# Mutating a minibinder against a pyridoxamine 5'-phosphate oxidase domain protein

The target was a pyridoxamine 5'-phosphate oxidase putative domain-containing protein from Pseudomonadota.

Target sequence: MLNAAHAAFIGRYTSMSVAARDARNHPVVGRALGCRVSESRSRLTVFLSASRAAPVLACLKENGAIALAVTRPTTNETLQLKGAVVEILPLAAADAAEMAAYRESFVAELTSLGYGREFSKGVLAGNEDSVAVVVELVSVFDQTPGPRAGTRMEGRT

Starting binder: MESKLESFLKFLLRLLKGYKKKKKSDPFLQFIFKHVAAALAIFDDEEDDEEKRKMKEMARKFYEAMSKGGDDEAIEKFRKEIKEELK

A model of the two together, with the target as the first chain:
Amino acid sequence: MLNAAHAAFIGRYTSMSVAARDARNHPVVGRALGCRVSESRSRLTVFLSASRAAPVLACLKENGAIALAVTRPTTNETLQLKGAVVEILPLAAADAAEMAAYRESFVAELTSLGYGREFSKGVLAGNEDSVAVVVELVSVFDQTPGPRAGTRMEGRT
Amino acid sequence: MESKLESFLKFLLRLLKGYKKKKKSDPFLQFIFKHVAAALAIFDDEEDDEEKRKMKEMARKFYEAMSKGGDDEAIEKFRKEIKEELK
Repeated sequence: MLNAAHAAFIGRYTSMSVAARDARNHPVVGRALGCRVSESRSRLTVFLSASRAAPVLACLKENGAIALAVTRPTTNETLQLKGAVVEILPLAAADAAEMAAYRESFVAELTSLGYGREFSKGVLAGNEDSVAVVVELVSVFDQTPGPRAGTRMEGRT
Repeated sequence: MESKLESFLKFLLRLLKGYKKKKKSDPFLQFIFKHVAAALAIFDDEEDDEEKRKMKEMARKFYEAMSKGGDDEAIEKFRKEIKEELK
């Protein structure tokens, strides 16, 4: 379950990598185009391009296991989230605005690091064919810069 | 049947084969690191065990090899280490 600081962290100025796995444990990865935290902070709705994240979505429909690594590029602060997919839905009316706000924050974050604006916008391509993946969160880990052991566990180890 | 460690190591090999000469500050490299972090997390289900510890060790070595400026020799040495683990 997310605390208030985690919920405030993940929605803006972050890079969101998403992983799933098939029945043979082959991992697939993609990029989220934004997210929305539920009021209870127990669920995360993640926006994925149906075309660009097709391998991820195929795995999620098969078994529902999902993980995210959410990093602020300017600080390398990183959270890992694990959960199970509850459902995959068409975008709700408000989701386009949420994705746009996330995209704007992501572009600002990368341009502050010196990357070109068009390159930064291209990283988040696929907004036009996105779906909403509703995730029931199981665990949250703080994994700040690079891989490291002993990251604090929230709700699970 | 393929273990989680074998699947993770093959995933790392796939990333290395798709990667060409890149510097550690390259945004493509940063995105690869985030993808590895997410892939590691998908297998981090339960109590700490030896397989999970090995996957974390290999992810750390991946970071080290890629972060040292994309030295082809360091990357090749790490790629050979992955292949040895897969034997």

Nothing here was measured in a binding experiment; all structures and outcomes came from computational prediction.

## 1. A37Q

A37Q, in the binder's second helix, was predicted to improve binding, and this mutant became the incumbent. The alanine had made a backbone hydrogen bond to target Q80. Glutamine gave that up and rested against target A69, while binder R14 gained a hydrogen bond to the backbone of target P27. The longer side chain probably reached strand surface that a methyl group could not, although the new bond at R14 may also have contributed.

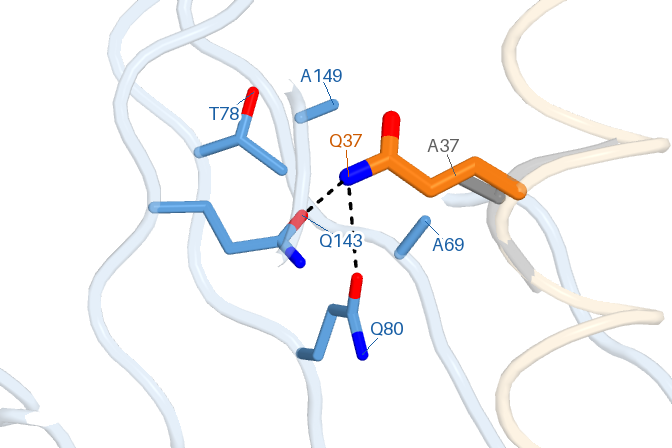
A37Q, with the old side chain in gray, the new one in orange and target residues, including A69 and Q80, in blue. In every panel, a dashed line is a polar contact in that particular model; the text counts only contacts that most of the models share.

## 2. E2D

With E2D, predicted affinity was essentially unchanged, so the incumbent stayed. The glutamate, in the binder's N-terminal loop, had hydrogen-bonded to target H26. Aspartate kept the charge but, being a methylene shorter, only grazed target R24 and H26. The original bond apparently mattered little.

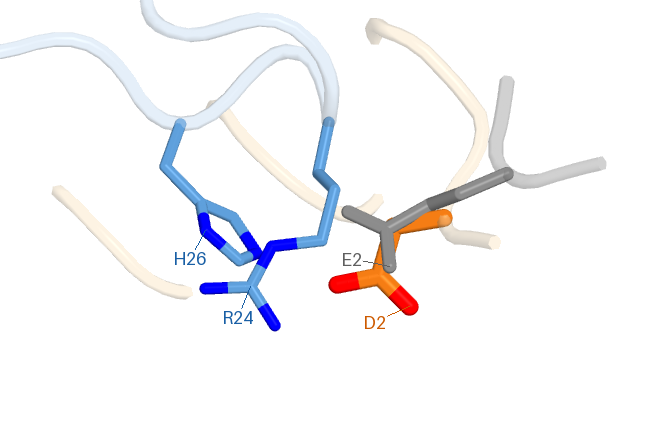
E2D beside target R24 and H26.

## 3. E2K

Reversing the same charge with E2K was predicted to be tolerated, without a gain, and was not kept. Lysine lost the bond to target H26 and found no lasting partner, and binder H35 lost its contact with target G30. Together with E2D, this suggested that neither the charge nor the hydrogen bond at this position did much to hold the complex together.

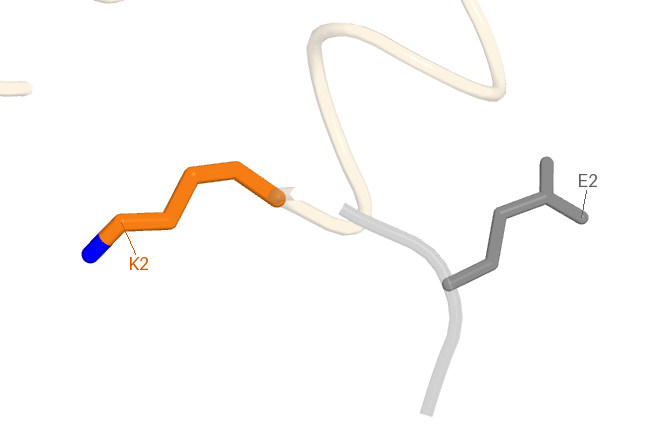
E2K, with the old binder overlaid on the new pose and no target residue near enough to draw.

## 4. A38E

A38E, in helix 2, was predicted to destabilize the complex severely and was discarded. The alanine had sat against S17 on a target strand. With glutamate, the binder could not be placed reliably, so there were no trustworthy new contacts to interpret. A likely explanation was that a site suited to a methyl group had no room for a larger side chain, especially a charged one that needs water around it.

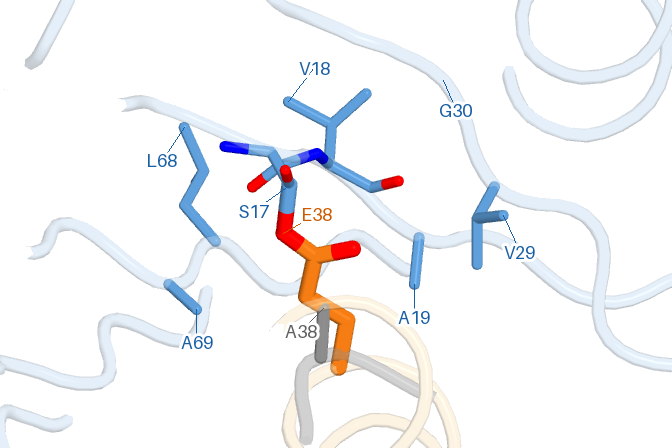
A38E among target residues including S17, A19, V29 and L68.

## 5. F11K, F43M and K56H

The mutant combining F11K, F43M and K56H was predicted to bind far more weakly than the incumbent and was dropped. In helix 1, K11 still touched target P27 and V29, but put a charged side chain where an aromatic ring had covered those nonpolar residues. In helix 2, M43 kept the contact with target P27 and lost those with R21 and N25. Position 56, in helix 3, engaged the target in neither form.

Elsewhere, binder R14 lost its hydrogen bond, and binder S7 and H35 lost packing against target N25 and S17, respectively. New contacts from binder A39, I42 and Y63 did not compensate. Removing the phenylalanines was the plausible cause, but the damage could not be assigned to any one mutation.

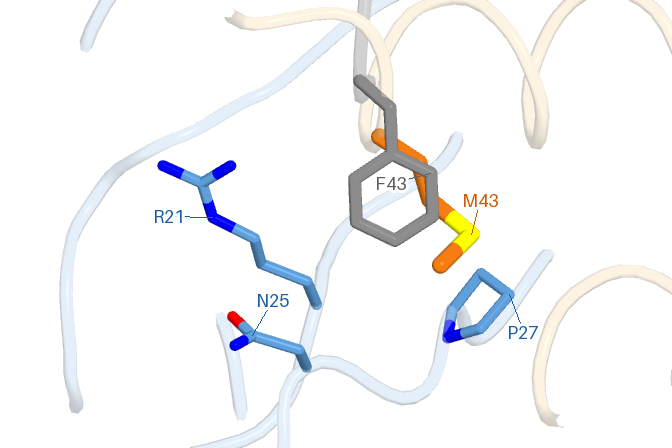
F43M with target R21, N25 and P27.

## 6. I42L

Predicted affinity was higher with I42L, which joined A37Q in the incumbent. Both isomers, near the end of helix 2, lay against target A19, A20, R21, A65, I66 and A67, a largely nonpolar patch of strands. Leucine added a backbone hydrogen bond to target K82. Binder Q37 also recovered the backbone bond to target Q80, and binder A38 reached target L68. Moving the side-chain branch away from the backbone, which generally suits a helix, may have let this segment settle more snugly.

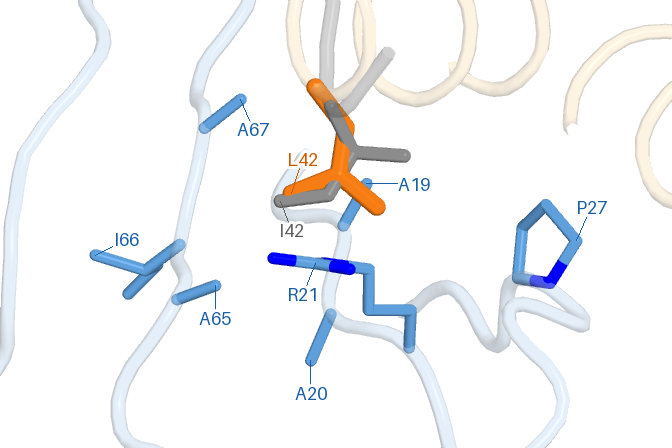
I42L against target A19 to R21 and A65 to A67.

## 7. D26E, A38V and A41N

Together, D26E, A38V and A41N were predicted to be highly damaging, and none was carried forward. Binder loop residue 26 lost its faint contact with target Y115. In helix 2, V38 touched target V18, A19, A67 and A69 as well as the alanine's partners, S17 and L68. Where A41 had simply leaned on target Q80, asparagine hydrogen-bonded to it, made a backbone bond to target K82 and touched target F141.

Farther along the helix, however, binder P27 and F28 lost target F119, and binder F31 lost target V123. Extra bulk at 38 may have levered that end away despite the added local contacts. This would fit A38E, although the valine was never tested alone.

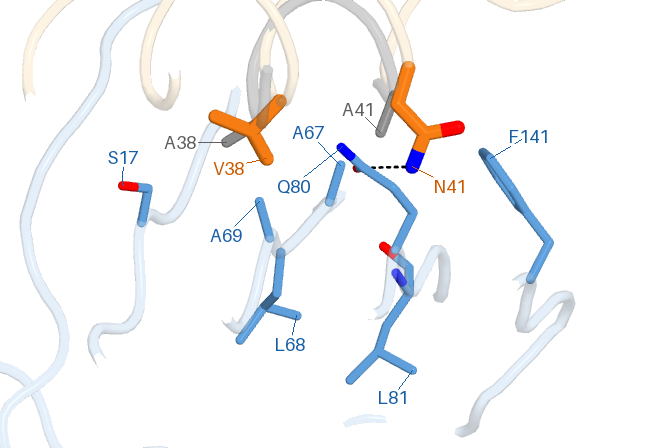
A38V and A41N with target residues including S17, L68, Q80 and F141.

## 8. L42Y

L42Y was predicted to impair binding greatly, so leucine stayed. It had fitted the patch around target A19 and A67 and made a backbone bond to target K82, whereas the tyrosine mutant had no dependable docked arrangement. Since both isoleucine and leucine were accommodated, the site probably suited a medium aliphatic side chain better than a long, rigid ring with a polar tip.

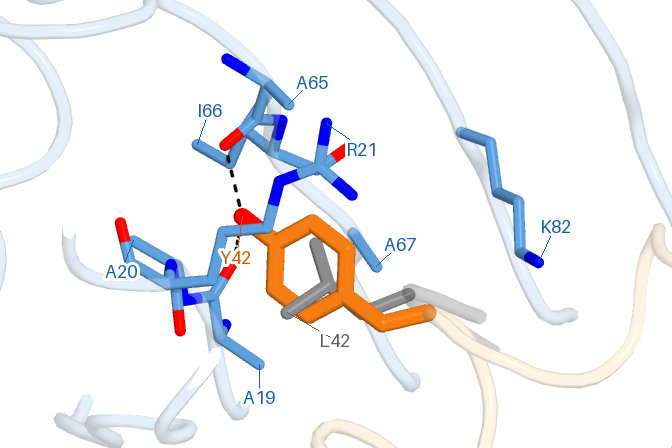
L42Y near target A19, R21, A65, A67 and K82.

## 9. F31W

The F31W mutant was predicted to bind more weakly and was set aside. Tryptophan, in helix 2, touched the same target residues as phenylalanine had: R31, F119 and V123. The larger ring thus gained no partners, while binder F28 lost its contact with target F119. The indole may have crowded this part of the interface.

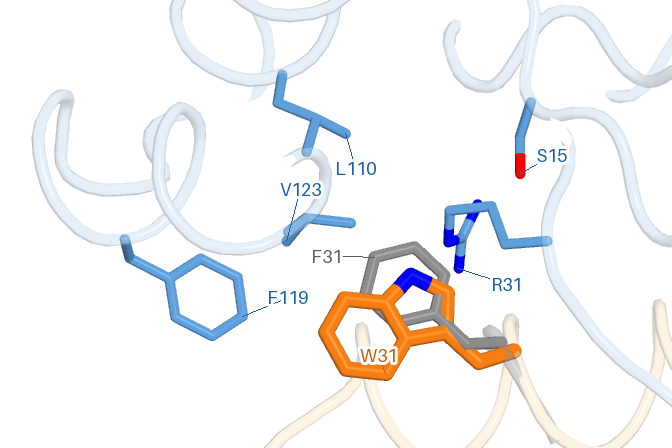
F31W with target R31, F119 and V123 among the surrounding residues.

## 10. S25D, K34S and A39V

The combination of S25D, K34S and A39V was predicted to stabilize the complex, and all three entered the incumbent. Binder loop residue 25 had no persistent target partner before or after. In helix 2, serine at 34 replaced the lysine's packing against target T71 with a hydrogen bond, and valine at 39 kept the alanine's contact with target P27. Binder Q30 gained a hydrogen bond to target N76, while binder S7 lost its bond to the target R24 backbone and its contact with H26.

A short hydroxyl side chain plausibly matched the threonine, and valine may have covered the proline more fully. No mutant separated these effects, so the credit belonged to the set.

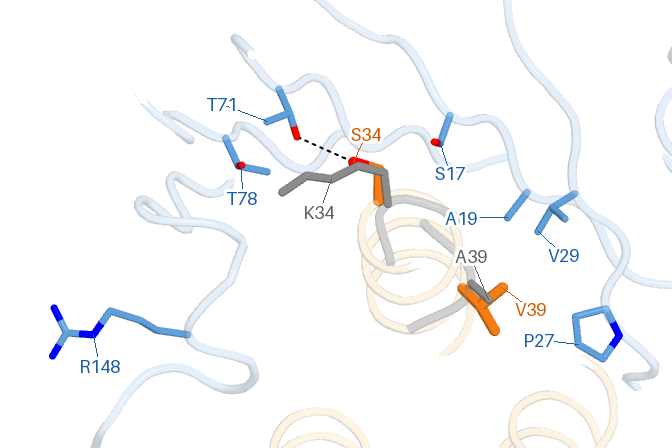
K34S and A39V with target residues including P27, V29 and T71.

## 11. P27F

P27F, at the start of binder helix 2, left predicted affinity about level and was not adopted. The proline had touched target Y115. Phenylalanine retained that contact and spread across target P73, L110, F119 and V123, but binder F28 lost F119. The ring suited this hydrophobic surface chemically, yet it may partly have displaced its neighbor. The contacts did not fully explain the lack of benefit.

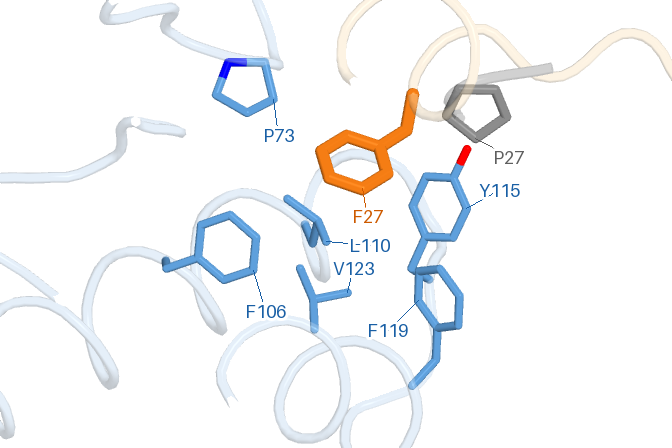
P27F beside target P73, L110, Y115, F119 and V123.

## 12. F31E

F31E was predicted to be tolerated but no better, leaving the incumbent in place. In that design, binder F31 lay against target S15, R31 and L110. Glutamate kept only the arginine and formed a salt bridge with it. The charge pair may have repaid the lost packing. Read alongside F31W, this suggested that the position accepted different chemistry more readily than extra bulk.

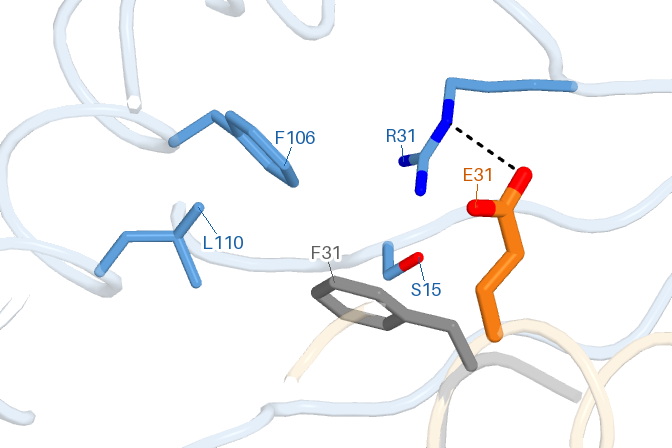
F31E with target S15, R31, F106 and L110.

## 13. M1H, D26K and P27F

M1H, D26K and P27F together were predicted neither to improve nor to impair binding, and were not retained. At the binder's N terminus, histidine lost the methionine's glancing contact with target R24. In the loop, K26 brushed target Y115, which the aspartate had not engaged.

Binder F27 again extended beyond the proline's lone partner, Y115, to target P73, F106, L110, F119 and V123. Its backbone and binder D25 both hydrogen-bonded to target Y115, while binder S7 lost packing against target N25. As with P27F alone, a broader footprint here brought no predicted advantage.

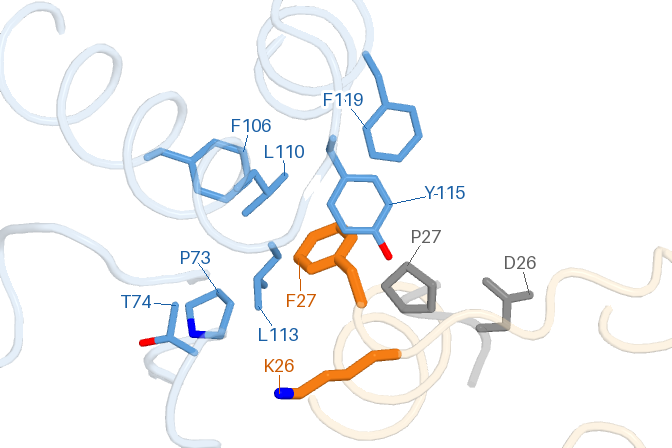
P27F and D26K near target P73, F106, L110, Y115 and F119.

## 14. L40V

L40V made no appreciable difference to predicted affinity, and the incumbent kept its leucine. Either residue at this helix 2 position only skimmed target Q80, so shortening the side chain presumably removed little that the interface used.

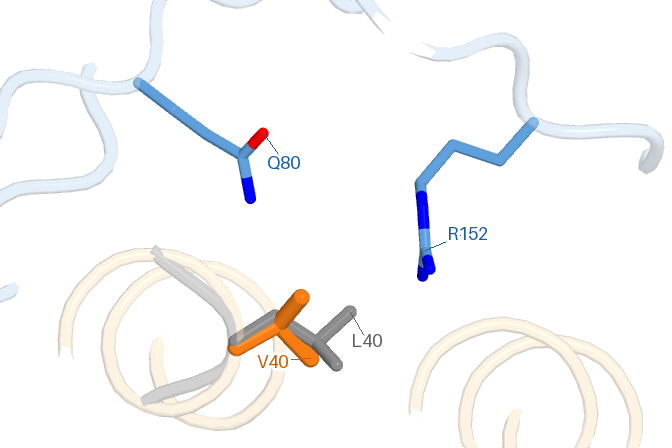
L40V with target Q80 and R152.

## 15. F43I

Predicted affinity was lower with F43I, and the mutant was rejected. The phenylalanine at the end of helix 2 had lain against target R21, N25 and P27. Isoleucine held none of these contacts, and binder K4 also lost target N25. A broad, flat ring seemed to span this surface better than an aliphatic chain, consistent with the reduced contacts of methionine in mutant 5.

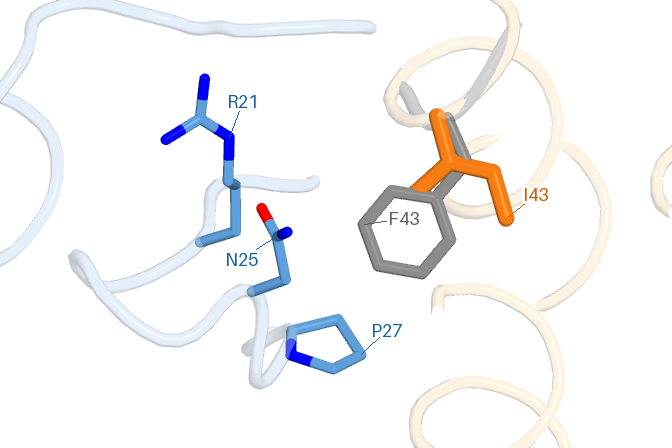
F43I beside target R21, N25 and P27.

## The final design and what the target wanted

The best design was mutant 10, which carried S25D, K34S, A37Q, A39V and I42L. It was predicted to bind far more tightly than the starting binder, with a confidently modelled interface.

Final sequence: MESKLESFLKFLLRLLKGYKKKKKDDPFLQFIFSHVQAVLALFDDEEDDEEKRKMKEMARKFYEAMSKGGDDEAIEKFRKEIKEELK

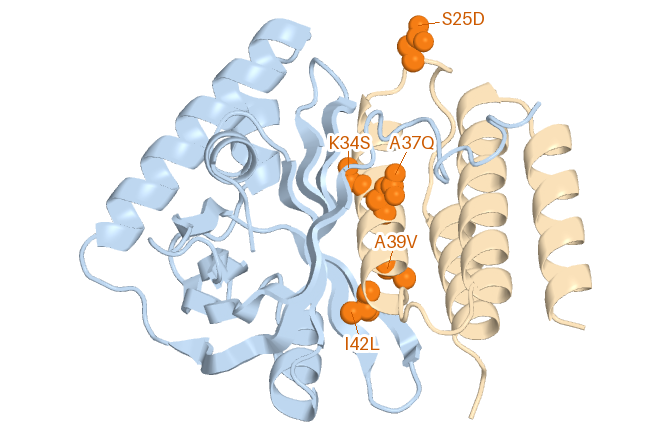
The whole final complex, with the target in pale blue, the binder in pale orange and side chains that differ from the start as orange spheres.

The predictions favored an interface carried by binder helix 2 lying across the target's strands. Fit mattered most clearly at binder positions 38, 42 and 43: a tiny alanine against target S17 and L68, a leucine on the patch around target A19 and A67, and a phenylalanine across target R21, N25 and P27.

Around that core, glutamine was favored over alanine at binder 37. A small polar residue at 34, facing target T71, and valine at 39, facing target P27, were supported only as a set with S25D. Binder H35 bonded to target S17 but was never varied. From helix 1, R14 bonded to the backbone of target P27, and F11 covered target P27 and V29, where a hydrophobic side chain looked the safer choice.

The predictions argued against bulk or charge at binder 38, tyrosine at 42, removing the ring at 43 and tryptophan at 31, where phenylalanine and glutamate served about equally. Changes at binder 2, 27 and 40 offered little. Overall, they favored side chains sized to keep helix 2 seated over those that merely touched more of the target.